# Minibinder variants against UPF0178 protein NCTC11091_01538

The target was UPF0178 protein NCTC11091_01538 from Moraxella atlantae.

Target sequence: MRQSPITLWIDADACPVVVRKLVLKQAERTATSTIFVANHALPLPRLPMVQQVTVTAGFDQADDYIAAHVSTGDIVVTADIVLADTVISQGARVVTPHGKIYDASNIKPALNARDLMDTLRGTGVLGGGQKTNGRNAQPQQAAYNNQHKQAFANVLNAWLNAAKSTY

Starting binder sequence: SDEVVEVVTVRLPGEGENVAIYFYKSGNFKVELLKYPKSLLELFTAVAFTLRERVKLSPERVEEIFKSLADIVVDYVAKNQ

Co-folded model of the target and the binder:
């Protein structure tokens, strides 16, 4: 039996299409078992190392699946800080689609920062959802840019190269 | 090359400048944490007020800057634990 290869877990709700393409390319290059978890079918190529798990549509179902199946040394791609905290406690490594690494040293400060942001949104200090003029108030997520793509690719490539058990 | 067109600093009462925000001609920005604040909630509130009321940025733009500042704060706290 092949022992050691880590599994690469993809929280598909968090991933732009460009991230999915990068993941597929690197999973094939390194022969890394890769599981996309989503609440809907994804158009994934038929690659022997790539699987899709479709979870029931509902609150937190994909997160619960990943948290229940992740093993020490696995890699999780997610933007969900709560999922990140959970899987880090189980010995997994976390990178966001934007290339941010979470680990034991920064996850608690990151949770505190998220709680602060939620508090500020709740008070209206950020002004979210208020529209006085449509021109500057077009609420788009910050565009996924080449810096984000490069940062993510660098982390993923390094981690998958290091995890390759057959070297 | 990208030029700085405005620099906004934010300080809490009784402190030195805590944050500098650089705005570039391209529309890009950079956030710098100059001095760690006594209160993060007070800092982020002061930054929001400054950006919304003085600089007149949209809520979406303020949130982008907030996410950048939060990442910097997280990294700072992680390194100084």
């Amino acid at each position: 039996m092949r022992q050691s290869p880590i599994t690469l877990w993809i929280d598909a709700d968090a991933c732009p299409v460009v991230v999915r393409k990068l993941v597929l390319k690197q999973a094939e290059r390194t022969a890394t078992s890769t599981i996309f978890v989503a609440n809907h079918a994804l158009p994934l190529p038929r690659l022997p190392m790539v699987q899709q798990v479709t979870v029931t549509a509902g609150f937190d179902q994909a997160d619960d699946y990943i948290a229940a199946h992740v093993s020490t040394g696995d890699i999780v791609v997610t933007a969900d800080i709560v999922l990140a905290d959970t899987v880090i406690s189980q010995g997994a490594r976390v990178v966001t689609p934007h290339g941010k690494i979470y680990d034991a040293s920064n996850i608690k400060p990151a949770l505190n920062a998220r709680d602060l942001m939620d508090t500020l949104r709740g008070t209206g200090v950020l002004g979210g959802g208020q529209k006085t003029n449509g021109r500057n108030a077009q609420p788009q997520q910050a565009a996924y840019n080449n810096q984000h793509k490069q940062a993510f690719a660098n982390v993923l490539n390094a981690w998958l190269n290091a995890a390759k058990s057959t070297y | 090359s990208d030029e700085v067109v405005e620099v906004v600093t934010v300080r809490l009462p009784g402190e030195g400048e805590n944050v500098a925000i650089y705005f570039y001609k391209s529309g890009n920005f950079k956030v710098e944490l100059l001095k760690y604040p006594k209160s993060l909630l007070e800092l982020f509130t002061a930054v929001a007020f400054t950006l919304r009321e003085r600089v007149k940025l949209s809520p979406e733009r303020v949130e982008e800057i907030f996410k950048s500042l939060a990442d910097i704060v997280v990294d700072y706290v992680a390194k100084n634990q």

All structures and binding outcomes described here were computed, not measured.

## Contacts along the binder's helices

The first variant, E63K+K79E, reversed two charges on binder helix 2. E63 had formed a salt bridge with target R121, while K79 had no stable partner on the target. Predicted binding was weaker than for the starting design, and the variant could not be placed reliably. A lysine near R121 may have been repelled, although the two mutations were not tested separately.

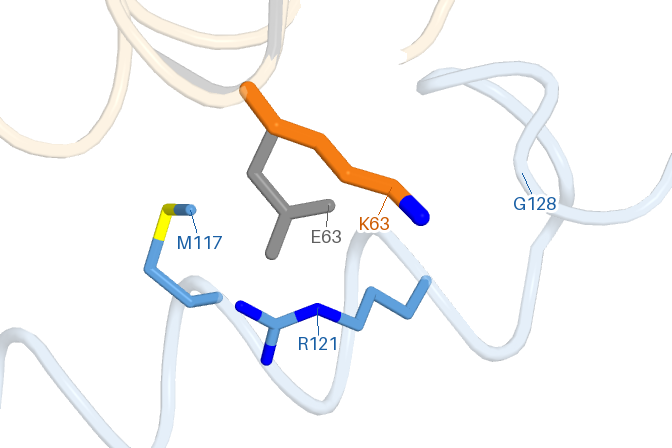
E63K, overlaid on the earlier design's pose near target M117, R121 and G128, with the old side chain in gray, the new one in orange and target residues in blue. The close-ups each come from a single predicted structure, whose polar contacts are dashed; the text follows the consensus of the predictions, so the two can differ.

V77L lengthened a helix 2 side chain that rested against target P109. The variant came out behind the starting design in the prediction. Its binding geometry was uncertain, but the result suggested that leucine's longer reach fitted the proline ring less well than compact valine.

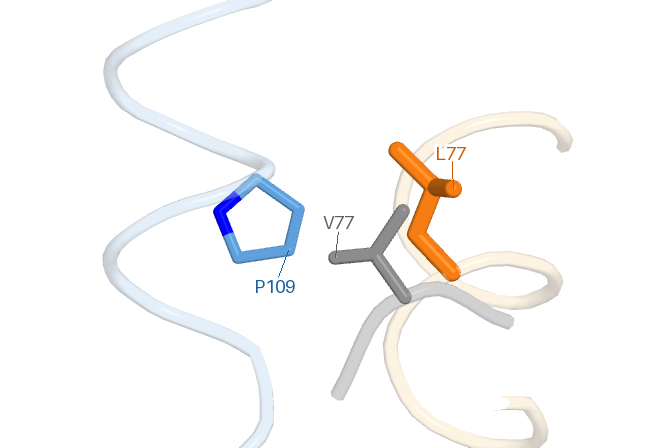
V77L beside target P109.

D71R+Q81E changed a helix 2 aspartate that grazed target K100 and a terminal glutamine that hydrogen-bonded to the backbone of target S105. The pair was predicted to diminish binding. No dependable complex emerged, so repulsion between the new arginine and K100 remained only one possible cause.

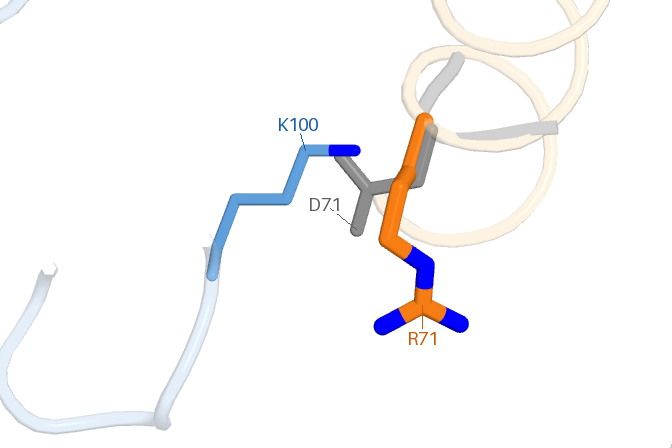
D71R near target K100, overlaid on the earlier design's pose.

In P59S+E63Q, polar, uncharged side chains replaced the helix 2 proline lying against target G127 and the glutamate paired with target R121. Predicted binding was weaker, and the starting design remained the running best. With the variant's position on the target unresolved, the loss could not be traced to either contact.

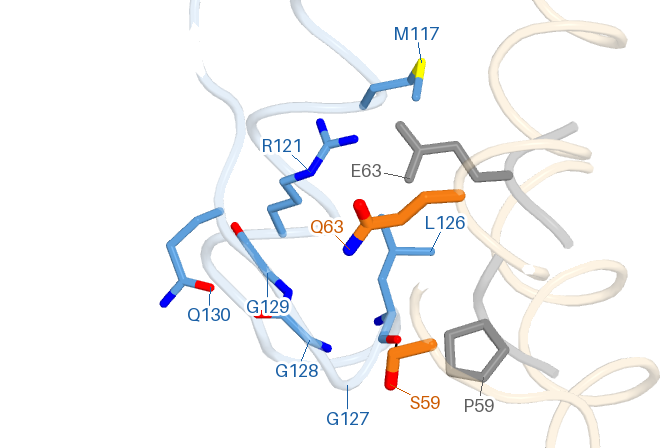
P59S+E63Q with target M117, R121 and the stretch from L126 to Q130.

On helix 1, A48V enlarged an alanine that touched target V125. This variant fell behind in the prediction and had no well-defined bound arrangement. Valine branches close to the backbone and favors helices less than alanine does, so crowding or a less stable helix may have been responsible.

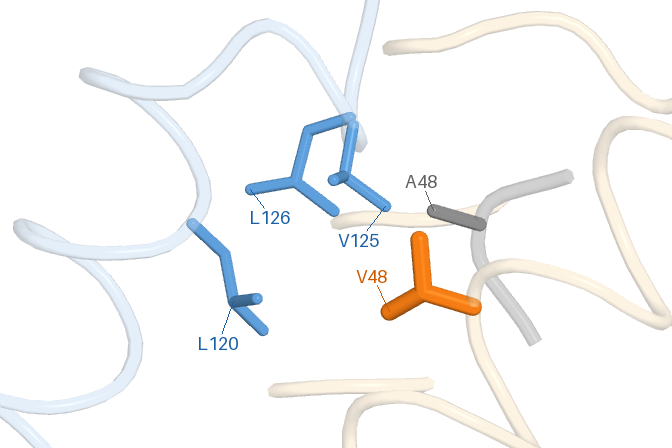
A48V beside target L120, V125 and L126.

## Target M117 and the surrounding surface

K67W placed a large aromatic ring on helix 2, where lysine had made only glancing contact with target R121. The mutation was predicted to boost binding, and the variant became the running best. W67 lay against target A113, R114 and M117 and reached the stretch from A137 to Q140. Its broad ring probably buried surface that the flexible lysine had left exposed, and removing a positive charge near the target's arginines may also have helped.

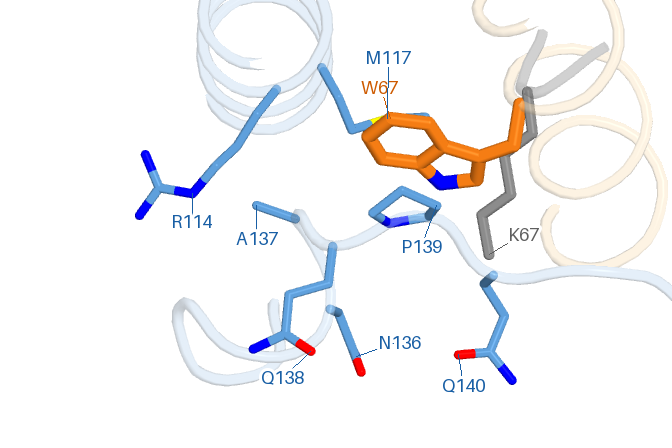
K67W with target R114, M117 and the stretch from N136 to Q140.

With W67 in place, R52L+E63Y replaced two charged residues. R52 on helix 1 had touched target L126 and hydrogen-bonded to its backbone, while E63 had contacted target M117 and paired with R121. Predicted binding was far weaker than for the running best, with no trustworthy placement. Leucine's side chain cannot form arginine's hydrogen bond, nor tyrosine a salt bridge, and losing both together may have been costly.

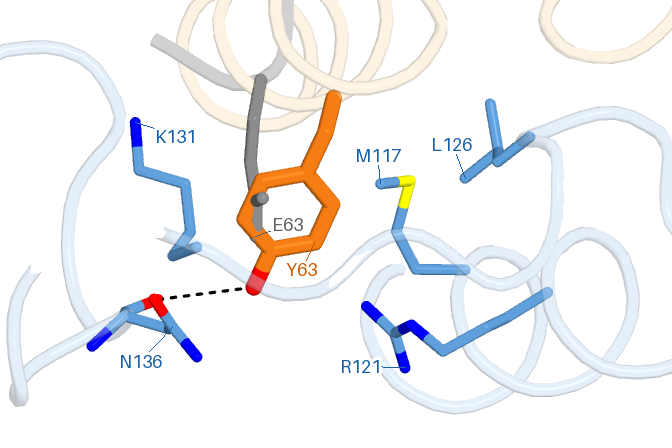
E63Y near target M117, R121 and L126.

V55K+F66L combined a mutation at a helix 1 position lacking persistent target contact with one on helix 2, where F66 met target L116, M117 and L120. The variant came out far ahead in the prediction, and both mutations joined W67 in the running best. L66 sat against target M117 and L126, whereas K55 found no lasting partner. Leucine may have fitted this nonpolar patch better than the rigid ring, but an indirect contribution from K55 could not be excluded.

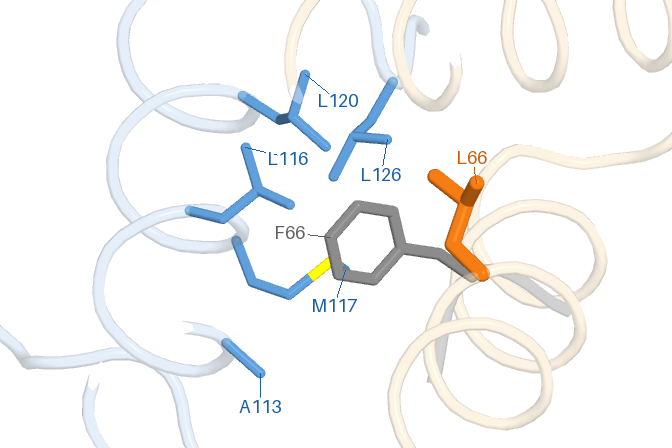
F66L among target A113, L116, M117, L120 and L126.

A70L added bulk at a helix 2 position that only brushed target A113. Predicted binding was much weaker. L70 reached target A113 and M117, but binder F44 lost its contact with M117. The larger side chain probably disturbed the existing packing, so its own new contacts brought no net benefit.

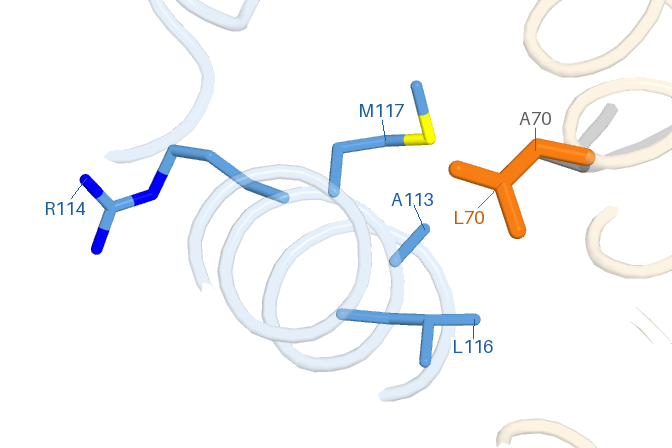
A70L with target A113, R114, L116 and M117.

L66F+V77E restored phenylalanine where leucine touched target M117 and L126, and put a charge where valine met target P109. The combination was predicted to diminish binding sharply. F66 retained leucine's partners and added target L120, E77 stayed against P109, and binder E63 lost contact with M117. A poorer fit of the ring, the cost of holding a carboxylate against nonpolar proline, or both could have explained the drop.

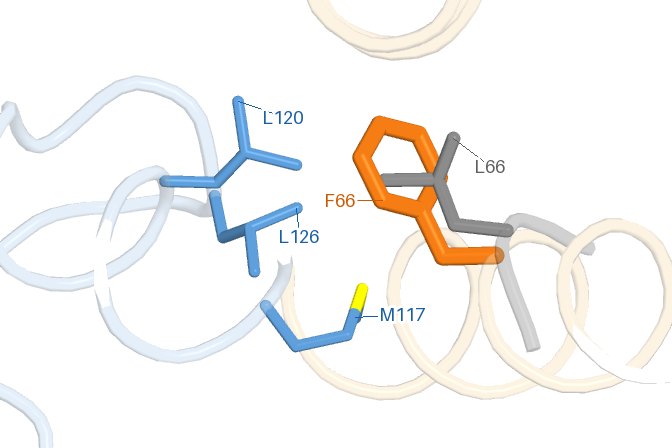
L66F beside target M117, L120 and L126.

F44D+A78F altered both helices. F44 had covered target L116, M117 and L120, and A78 had sat against target S105 and N106. The variant finished far behind in the prediction and yielded no reliable complex. Aspartate was probably a poor match for the hydrophobic patch, and phenylalanine may have been too large beside the target loop, but their separate effects were unknown.

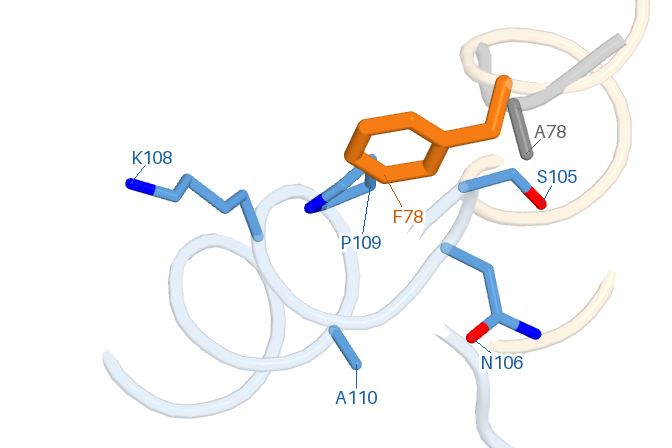
A78F, overlaid on the earlier design's pose near target S105, N106 and P109.

W67I+A78E replaced the tryptophan lying on target M117, Q138 and P139, along with the alanine next to target S105 and N106. Predicted binding was far weaker. I67 kept only Q138, while E78 touched N106 and came close to the negatively charged target D103. Binder L41, A48 and E63 also lost their respective contacts with target L120, V125 and M117. Reduced packing and charge repulsion may both have loosened the interface.

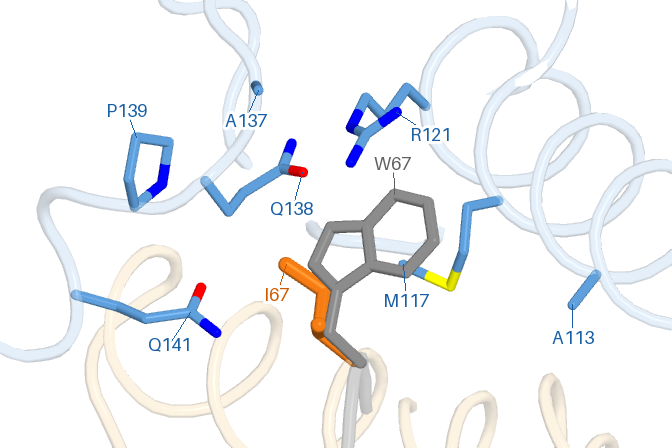
W67I with target residues including M117, Q138 and P139.

## The target's glycine-rich loop and adjoining helix

E63Q+L66V neutralized the glutamate that contacted target M117 and R121 and shortened the leucine against target M117 and L126. Predicted binding was essentially unchanged, and the running best was retained. Q63 touched L126, V66 kept leucine's partners, and binder R52 lost its hydrogen bond to the L126 backbone. The salt bridge to R121 therefore appeared dispensable in this setting, unless valine had compensated for its loss.

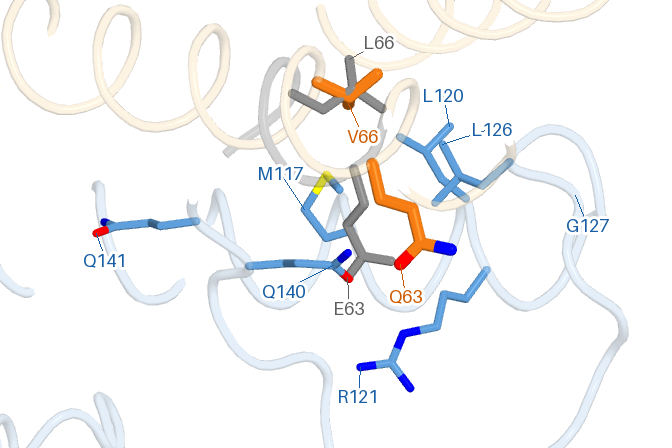
E63Q+L66V near target M117, L120, R121 and L126.

P59E+V74I changed two well-separated sites on helix 2, where P59 lay against target G127 and G128 and V74 against target P109 and A110. Predicted binding was stronger, and both mutations entered the running best. E59 kept the G127 contact and hydrogen-bonded to the G128 backbone, while I74 added target A113 to valine's partners. These gains apparently outweighed the loss of packing by binder L41 on target L120 and binder A48 on target V125, and of the hydrogen bond from binder R52 to target L126.

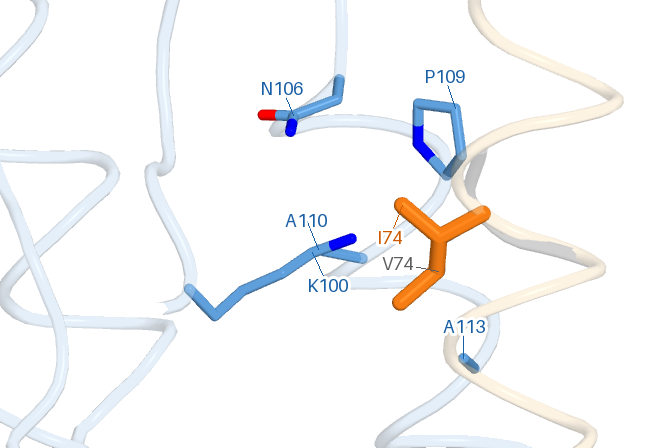
V74I with target residues including P109, A110 and A113.

L41V+E59P shortened the helix 1 leucine touching target L116 and returned proline to the site where glutamate engaged target G127 and G128. The variant came out about level in the prediction and was not carried forward. V41 still reached L116, and P59 touched G127 without the hydrogen bond to G128. This suggested that I74 had supplied much of the preceding gain, although the accompanying L41V prevented a clean comparison.

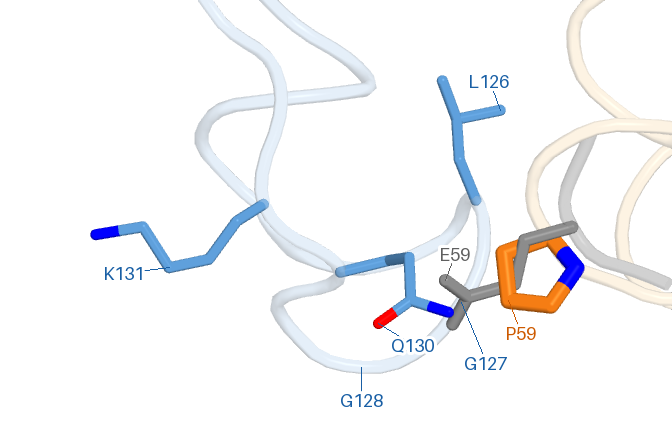
E59P beside target L126, G127, G128, Q130 and K131.

A70I introduced a branched side chain in place of the alanine that lightly touched target A113. The mutation was predicted to diminish binding greatly. I70 contacted target A113 and M117, and binder E59 and E63 gained contacts with target L126 and M117, respectively. However, binder F44 again lost M117, and binder W67 lost target R114. Together with A70L, this implied that position 70 had to stay small for its neighbors to pack well.

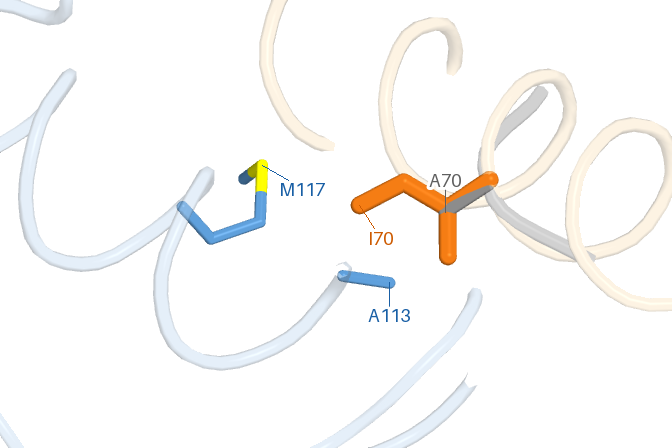
A70I next to target A113 and M117.

E63Y+Q81L replaced the glutamate that paired with target R121 and touched L126, together with the terminal glutamine, which by then only skimmed target S105 and P109. Predicted binding stayed about the same, leaving the running best in place. Y63 lay against target M117, R121, L126 and Q140 and hydrogen-bonded to the Q138 backbone. Binder W67 gained target A113 and Q138, while L81 had no consistent partner. The added packing may have offset the missing salt bridge. Tolerance of tyrosine here also pointed toward R52L as the cause of the loss with R52L+E63Y, although the surrounding sequence differed.

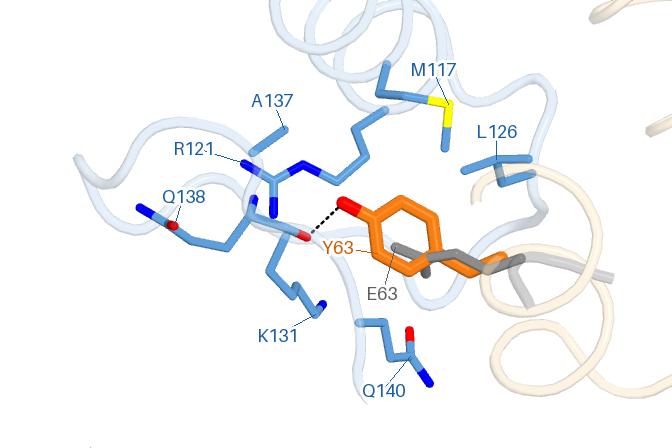
E63Y with target residues including M117, R121, L126, Q138 and Q140.

## The interface as a whole

The best design overall carried V55K+P59E+F66L+K67W+V74I. Its predicted binding was far stronger than that of the starting design, and its interface was modelled with confidence.

Final binder sequence: SDEVVEVVTVRLPGEGENVAIYFYKSGNFKVELLKYPKSLLELFTAVAFTLRERKKLSEERVEEILWSLADIVIDYVAKNQ

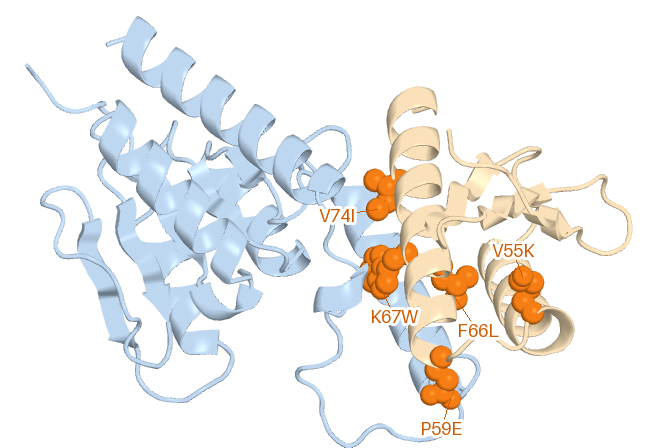
The whole final complex, with the target in pale blue, the binder in pale orange and side chains that differ from the start as orange spheres.

The predictions favored closely fitted hydrophobic side chains along the target's helical surface from P109 to L120. Binder F44 covered target L116, M117 and L120, supported by binder L41. Tryptophan at binder position 67, against target R114 and M117, gave the only gain isolated by a single mutation. Paired mutations supported, less directly, leucine or valine over phenylalanine at 66 and isoleucine at 74. Compact residues were preferred at other contact points, namely alanine at 48 and 70 and valine at 77.

Polar contacts bordered this core: binder D75 and E63 paired with target K100 and R121, and binder R52 and E59 hydrogen-bonded to the backbones of target V125 and G128. Position 59 tolerated proline, and position 63 tolerated glutamine or tyrosine in later variants, whereas D75 was never varied.

The predictions most clearly disfavored bulk at binder position 70, even when it added contacts. With less certainty, because each came with a second mutation, they also argued against acidic residues at 44, 77 or 78, a large ring at 78, positive charge at 63 or 71, and replacing R52 with leucine.